Scientist: The target is glucose-1-phosphate thymidylyltransferase from Pseudomonadota.

Target sequence: MTSSLLGIIPAAGSGVRARPYSYEMHKGLFAIDGQSNISRLITIMRDDFGIEDIVIVLGYMGDSIRQEFGDGNEYGVRIDYIENQHLDKGWAWSVLLAKPYLAGRHACVMLSDEFYLETNHADFAKCPYQEHTAMVAVQRVDDPEQIRRNFSVESEGDRVIRLVENPVHIPNDILGMANFIVAPEVLKALENAYDSGRGSIEFVNFIDELIRDGHSVSLFELSGQYINLNDVASLEAANDLAIRARLHNDNGD

Starting nanobody, numbered sequentially along the chain: QVQLAETGGGLVQPGGARTLSCAASESFSGLKMIGWYRQAPGKPRELVAEINFRGVIDYGDSLKGRFTISRDNAANTVNLQMNNLAPEDTALYYCNARWLYDDVLTFYWGQGTQVTVSS

Folding the sequences together gives this model.
């Protein structure tokens, strides 16, 4: 008996927006209150999703990630690594590289540069994700610039009808986060798309193509704190939040 | 460099059966996935069946039950048993394998073997 989910952590990116900080260290390894962001994602996958198998897709500073996490035993999971040698193909390629490990399961995808604190991911894990081609985590936000720098989500109830990466027009207050649960058919469709000669695929836009082709995609409203770790300021903000949360919890709350 | 050689194609009557075989030039050490894809004229290539390194099998949509994949690690082969064949199964069948060396996943394709189901 194992989890019905494979964990996938795309971590091949260079961290250009976090320069010069990212020149010395992969931003997924930057300590946030003494714990790297990738370690935090592994903890969520293990504790909230019951995930036992994780694939980390390497690129920039991949040796450092392998050295930090090894085979995953110290974290209570099994970790396998695949190097993405084609960063120009988009991070959808990183997701596809994990296909040999999928074994008919849905996959939980979390990007190495997305920080979560005190979230309801355990409730996301209980959703009927097997009924959908994909599910996507969302949050309502006050600042439309967060949506513009990420992606917008339009829905009818929980049913997603449109996703737009880096939208010019902001249609609502719903921020999309690159935390997806995807069915095996998403990876099959990605493979077919790359095989047909597409040189680069933007993952969010690809899910939108699947919606237009009649696939079921549902949203999940995530509670708690979310930060996209894209610069020094966001890394420092995540660290401050994590410290405050730990000190609150240590005082017996 | 891994080479994949498919055999077993040919002309088959409707309702008939056929077994395809894919022989790899190297042992399955390092292999992460091996299986069969097919492409009919004018249609996109599609998954038929595959086995990952833990022995878990996945079949293309609506092919489970008629098609059975098996792997022989001692012989470095993967076989596809196809039953109750129909004209819509006419296609070029390709072996695909993925080996992991030093964290790099390398894709290998065979040249394909034609299966033609007569009308």
């Amino acid at each position: 008996m194992t989890s019905s989910l494979l964990g996938i952590i795309p971590a091949a990116g260079s961290g250009v927006r976090a320069r010069p900080y990212s020149y010395e260290m992969h931003k997924g390894l930057f300590a946030i209150d003494g714990q790297s962001n990738i370690s935090r994602l592994i903890t969520i996958m293990r504790d909230d999703f019951g995930i036992e198998d994780i694939v980390i897709v390497l690129g920039y500073m991949g040796d450092s990630i392998r050295q930090e996490f090894g085979d995953g035993n110290e974290y209570g999971v099994r970790i396998d690594y695949i190097e993405n040698q084609h960063l120009d193909k988009g991070w959808a390629w990183s997701v596809l590289l994990a296909k040999p490990y999928l074994a008919g399961r849905h996959a939980c995808v979390m990007l190495s540069d997305e920080f979560y604190l005190e979230t309801n991911h355990a409730d996301f894990a209980k959703c009927p994700y097997q009924e959908h081609t994909a599910m996507v985590a969302v949050q309502r936000v006050d600042d439309p610039e967060q949506i513009r720098r990420n992606f917008s989500v339009e829905s009818e109830g929980d049913r997603v009808i449109r996703l737009v990466e880096n939208p010019v027009h902001i249609p609502n207050d719903i921020l999309g986060m690159a935390n997806f649960i995807v069915a095996p058919e998403v990876l099959k469709a990605l493979e077919n798309a790359y095989d047909s000669g597409r040189g680069s695929i933007e993952f969010v836009n690809f899910i939108d193509e699947l919606i237009r082709d009649g696939h079921s995609v549902s949203l999940f409203e995530l509670s708690g704190q979310y930060i996209n770790l894209n610069d020094v300021a966001s890394l420092e903000a995540a660290n401050d939040l994590a410290i405050r949360a730990r000190l609150h919890n240590d005082n017996g709350d | 460099q891994v080479q994949l050689a498919e055999t077993g194609g040919g002309l088959v009557q409707p309702g008939g059966a056929r077994t395809l075989s894919c022989a790899a030039s190297e042992s399955f050490s390092g292999l992460k996935m091996i299986g069969w894809y097919r492409q009919a004229p004018g249609k996109p290539r599609e998954l038929v069946a595959e086995i990952n390194f833990r022995g878990v099998i996945d079949y293309g949509d609506s092919l489970k039950g008629r098609f059975t994949i098996s792997r022989d690690n001692a012989a470095n082969t993967v076989n596809l048993q196809m039953n109750n064949l129909a004209p819509e199964d006419t296609a070029l069948y390709y072996c695909n394998a993925r080996w992991l060396y030093d964290d790099v996943l390398t894709f290998y394709w065979g040249q394909g073997t034609q299966v033609t189901v007569s009308s």

Colleague: All structures and effects on binding here are computed by a prediction model, not measured in a laboratory.

Scientist: What happens if we change the binder's glutamate 50 to glutamine?

Colleague: That variant is predicted to bind much more weakly. Glu50, in CDR2, forms a salt bridge with Lys99 on a target helix. Glutamine has nearly the same shape but no charge, and the model finds no reliable placement for the variant, so the charge pairing probably matters. The starting design remains our template, the best design so far.

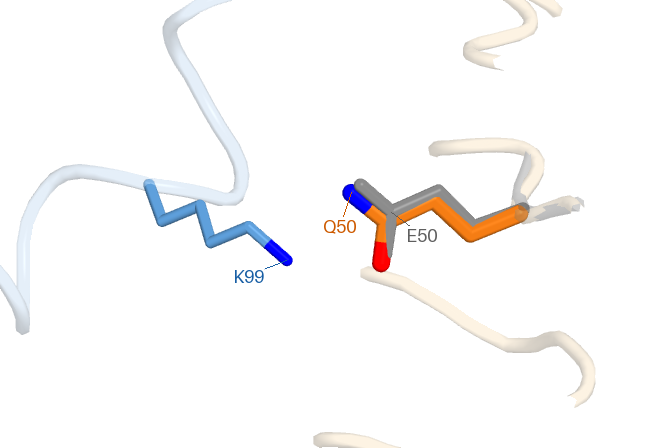
Glutamate 50 to glutamine near target Lys99, laid onto the template's pose, with the old side chain gray, the new one orange and target residues blue. The close-ups each come from a single predicted structure, whose polar contacts are dashed; the text follows the consensus of the predictions, so the two can differ.

Scientist: And arginine 98 to tryptophan, in CDR3?

Colleague: Predicted binding stays about the same. Arg98 pairs with the target's Glu191 but also sits near the like charge of its Lys99. Tryptophan gives up both and lies against target Leu96, Lys99 and Pro100. The gains and losses seem to cancel, and the template keeps arginine.

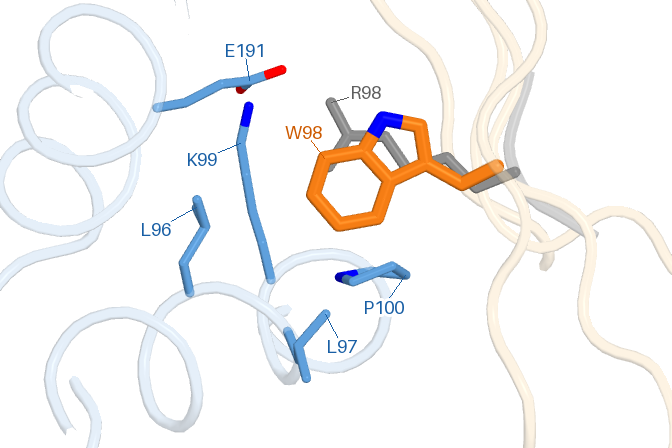
Arginine 98 to tryptophan, with target Leu96, Leu97, Lys99, Pro100 and Glu191.

Scientist: How about aspartate 58 to tryptophan?

Colleague: This is expected to hurt badly. Asp58 in CDR2 makes a salt bridge with the target's Lys188, and with tryptophan there is no dependable pose. The lost charge, the added bulk or both could be responsible. Aspartate stays.

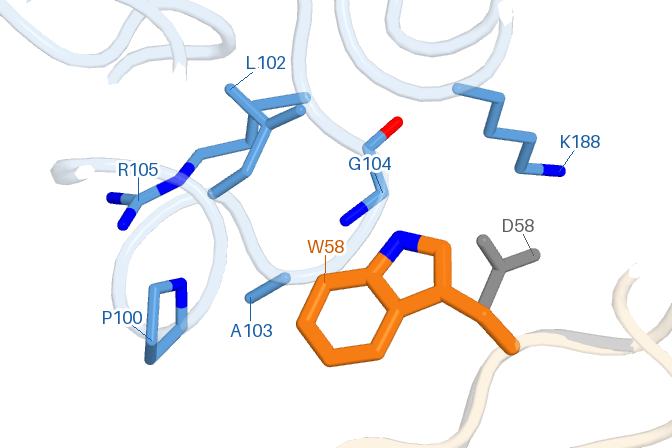
Aspartate 58 to tryptophan, laid onto the template's pose, with target Lys188 and nearby residues including Ala103 and Arg105.

Scientist: What does aspartate 103 to valine do?

Colleague: The variant is predicted to bind more tightly. Asp103 in CDR3 has a salt bridge with target Arg66 and a backbone hydrogen bond with Glu83, on a target strand. Valine keeps that hydrogen bond and nestles against Arg66, Tyr81 and Glu83, while the binder's neighboring Asp102 takes over the salt bridge. The design thus appears to gain packing without sacrificing a charge pair. This becomes the template.

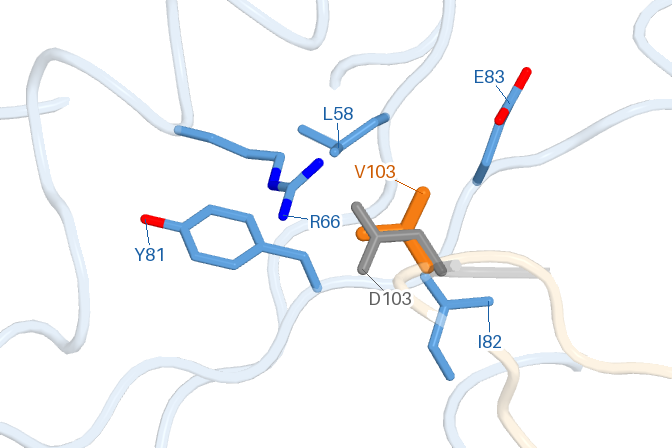
Aspartate 103 to valine, with target Arg66, Tyr81 and Glu83.

Scientist: Suppose we combine leucine 100 to tryptophan with valine 104 to isoleucine?

Colleague: Much weaker binding is predicted. In the template's CDR3, Leu100 only grazes the target's Tyr81, Ile82 and Tyr101, and Val104 rests against its Gln85. Both replacements are larger, and the variant cannot be placed with confidence. Crowding is plausible, but neither change can be singled out, and neither is kept.

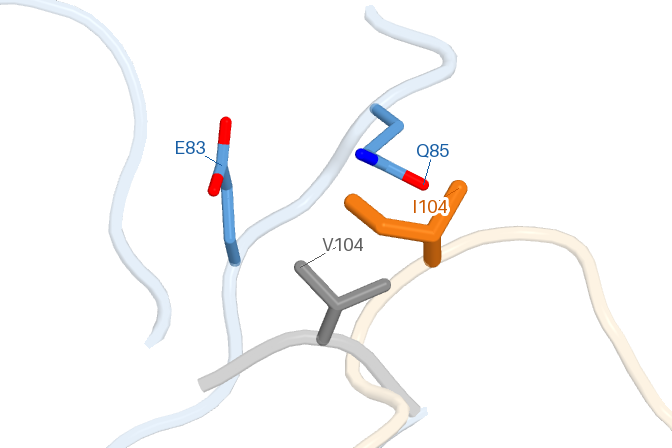
Valine 104 to isoleucine, laid onto the template's pose, with target Glu83 and Gln85.

Scientist: What about arginine 98 to tryptophan together with phenylalanine 107 to arginine?

Colleague: The pair is expected to help. Trp98 again trades the bridge to Glu191 for contact with the target's Leu96, Lys99 and Pro100. Phe107, also in CDR3, hardly reaches target Leu97, whereas Arg107 forms salt bridges with both Glu191 and Asp195. The binder's Leu105 gains contact with Leu97, and its framework Arg45 loses a bridge to Asp195.

Tryptophan alone made little difference on the earlier template, so Arg107 may supply the charge pairing that Trp98 abandons. Arg107 is not tested alone, however. Both changes enter the template.

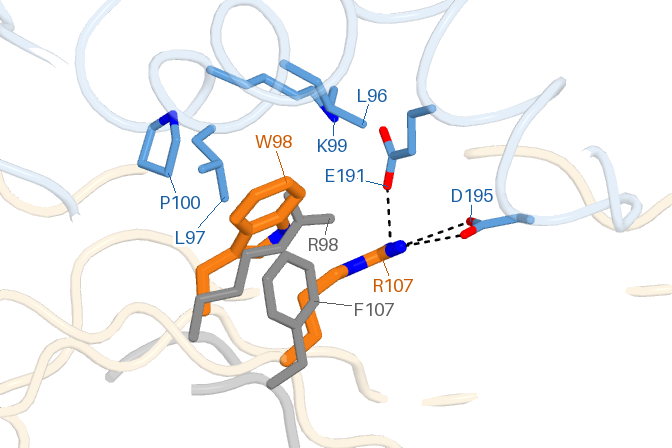
Arginine 98 to tryptophan and phenylalanine 107 to arginine, with target Leu96, Lys99, Pro100, Glu191 and Asp195.

Scientist: From there, what of tryptophan 98 to leucine with arginine 107 to tyrosine?

Colleague: That variant is predicted to bind far more weakly. Leu98 only brushes target Pro100, and Tyr107 skims Leu97 with no bridges to the acidic pair. The binder's Leu105 also loses contact with Leu97 and Pro100, although Arg45 regains Asp195. Packing and charge pairing fall away together, so their shares of the loss are unclear. We retain Trp98 and Arg107.

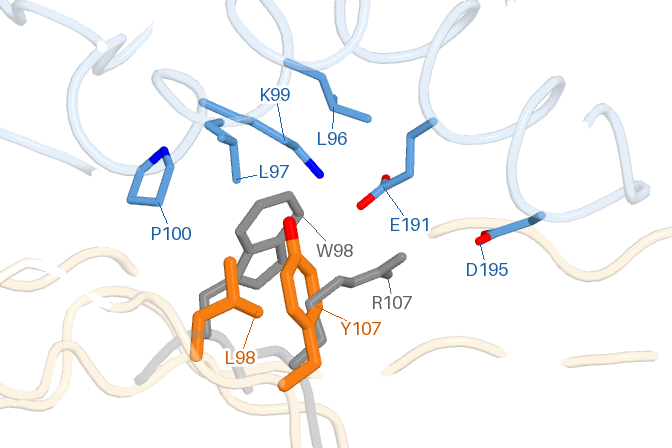
Tryptophan 98 to leucine and arginine 107 to tyrosine, with target Leu96, Leu97, Lys99, Pro100, Glu191 and Asp195.

Scientist: In CDR1, how does lysine 32 to leucine fare?

Colleague: It leaves predicted binding essentially unchanged. Either side chain lies against the target's Pro100 and Tyr101, though the binder's Leu105 loses its contact with Pro100 in the variant. Lysine probably contributes through its hydrocarbon stem more than its charge. The template is unaltered.

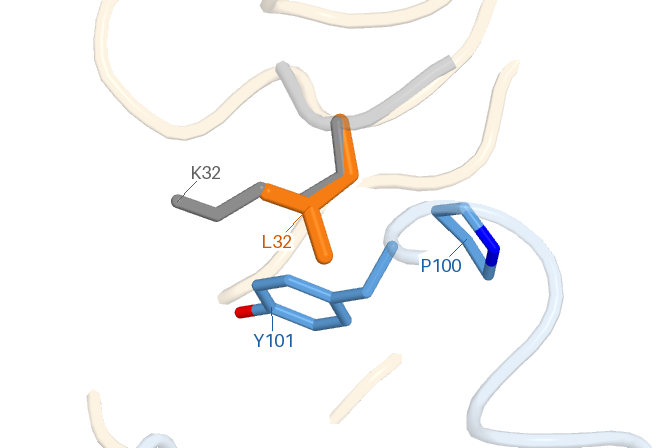
Lysine 32 to leucine, with target Pro100 and Tyr101.

Scientist: And methionine 33 to valine plus arginine 54 to glutamate?

Colleague: Together they are expected to hurt a great deal. Val33 in CDR1 still meets target Pro100, as methionine does. Arg54 in CDR2 bridges to target Asp53 while lying near the target's Arg78 and Arg105, but Glu54 merely grazes Ala103. Repulsion from Asp53 or a poorer fit of the shorter valine might explain it, though the variant cannot separate them. Both are dropped.

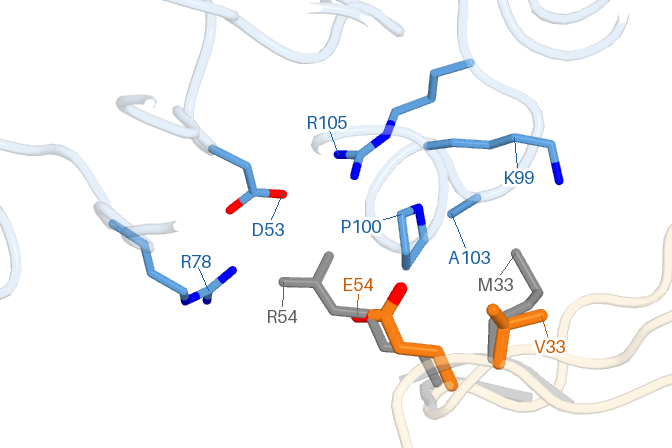
Methionine 33 to valine and arginine 54 to glutamate, with target Asp53, Arg78, Pro100, Ala103 and Arg105.

Scientist: What follows from phenylalanine 53 to glutamine?

Colleague: The model predicts weaker binding. The CDR2 phenylalanine sits against the target's Tyr101, which glutamine scarcely reaches. The binder's Asn52 also loses its hydrogen bond to the backbone of target Pro100, suggesting that the ring helps hold this loop in place. Phe53 remains.

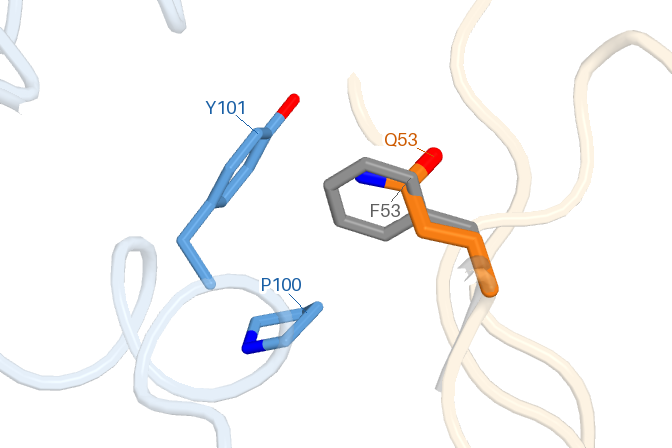
Phenylalanine 53 to glutamine, with target Pro100 and Tyr101.

Scientist: How does aspartate 58 to glutamate compare?

Colleague: It is expected neither to help nor to hurt. Glutamate preserves the salt bridge with target Lys188, so a slightly longer acid seems to serve equally well. The template keeps aspartate.

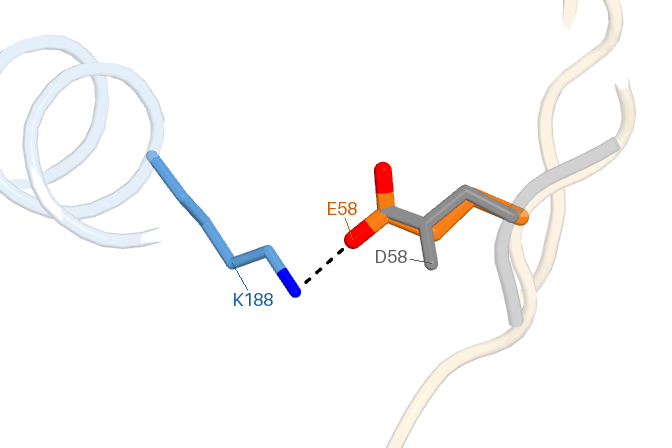
Aspartate 58 to glutamate, with target Lys188.

Scientist: What about arginine 54 to serine?

Colleague: Binding is predicted to be much the same. Serine makes no lasting contact with the target, so the bridge to Asp53 goes, but so does the closeness to Arg78 and Arg105. Attraction and repulsion may roughly offset each other here. Losing that bridge is therefore unlikely to explain, by itself, the drop with Val33 and Glu54. Arginine stays.

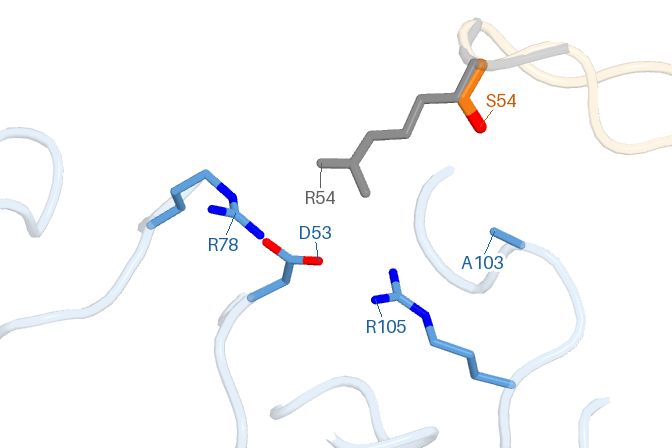
Arginine 54 to serine, with target Asp53, Arg78, Ala103 and Arg105.

Scientist: Take lysine 32 to arginine along with valine 103 to proline.

Colleague: No real shift in binding is predicted. Arg32 keeps the contacts with target Pro100 and Tyr101 and adds a hydrogen bond to Tyr101. Pro103 holds on to target Glu83, backbone hydrogen bond included, but loses contact with Arg66 and Tyr81. A gain could be masking a loss, or both could be neutral. Neither is adopted.

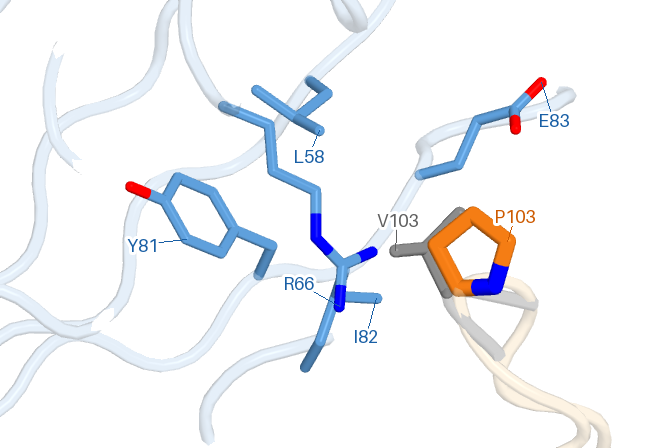
Valine 103 to proline, with target Arg66, Tyr81 and Glu83.

Scientist: And aspartate 58 to lysine?

Colleague: This variant is predicted to bind much more weakly. A positive side chain replaces the partner of target Lys188, and no trustworthy pose emerges. With glutamate tolerated and both tryptophan and lysine costly, the position appears to need a negative charge. Asp58 is retained.

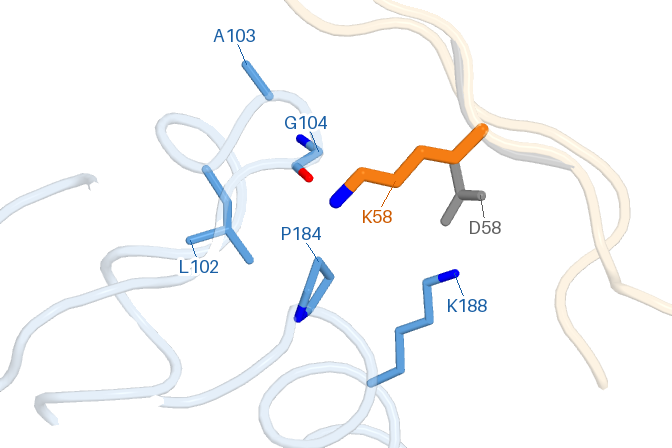
Aspartate 58 to lysine, laid onto the template's pose, with target Lys188 and nearby residues including Ala103 and Pro184.

Scientist: What of arginine 54 to lysine with valine 103 to isoleucine?

Colleague: Predicted binding is about level with the template's. Lys54, like serine, has no persistent target contact. Ile103 reproduces valine's contacts with target Arg66, Tyr81 and Glu83, including the backbone hydrogen bond, so its extra carbon seems to add little. The template stands.

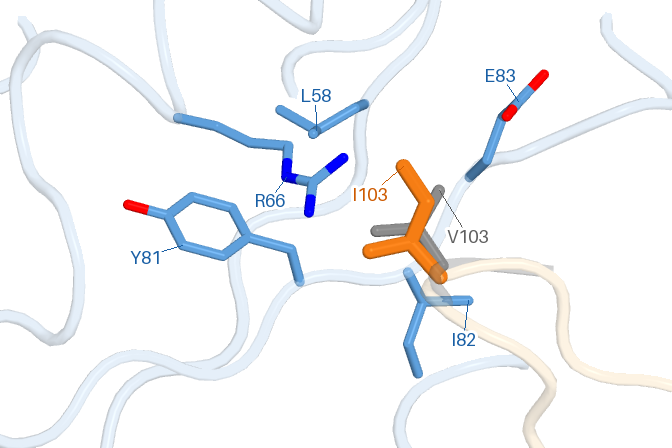
Valine 103 to isoleucine, with target Arg66, Tyr81 and Glu83.

Scientist: Which design comes out best overall?

Colleague: The one carrying aspartate 103 to valine, arginine 98 to tryptophan and phenylalanine 107 to arginine. It has a confidently modelled interface and is predicted to bind far more tightly than the start.

Its sequence is: QVQLAETGGGLVQPGGARTLSCAASESFSGLKMIGWYRQAPGKPRELVAEINFRGVIDYGDSLKGRFTISRDNAANTVNLQMNNLAPEDTALYYCNAWWLYDVVLTRYWGQGTQVTVSS

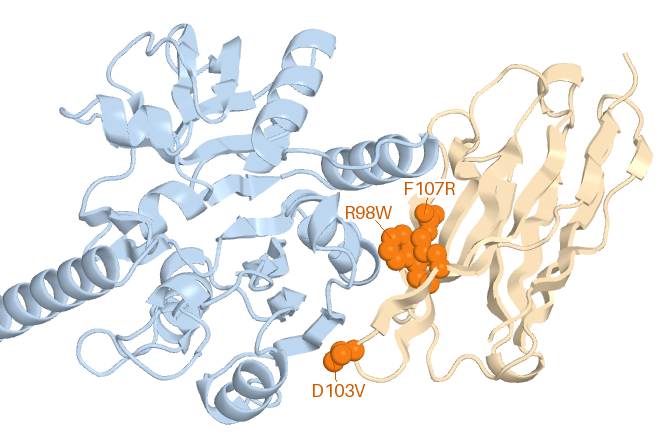
The whole final complex, with the target pale blue, the binder pale orange and side chains that differ from the start as orange spheres.

Scientist: So what does this target want from a binder?

Colleague: The predictions favor charge partners for its helices, with packing in between. That means glutamate at binder position 50 for target Lys99, either acid at 58 for Lys188, and Arg107 for Glu191 and Asp195, combined with Trp98 against Leu96, Lys99 and Pro100. They also favor the binder's aromatic Phe53 against target Tyr101. At 103, a branched hydrophobic residue suits the target's strand, keeping the backbone bond to Glu83 while binder Asp102 pairs with Arg66.

Binder positions 32 and 54 look more forgiving. The predictions argue against removing the negative charge at 50 or 58, putting glutamine at 53, enlarging 100 and 104 together, or pairing Leu98 with Tyr107 or Val33 with Glu54.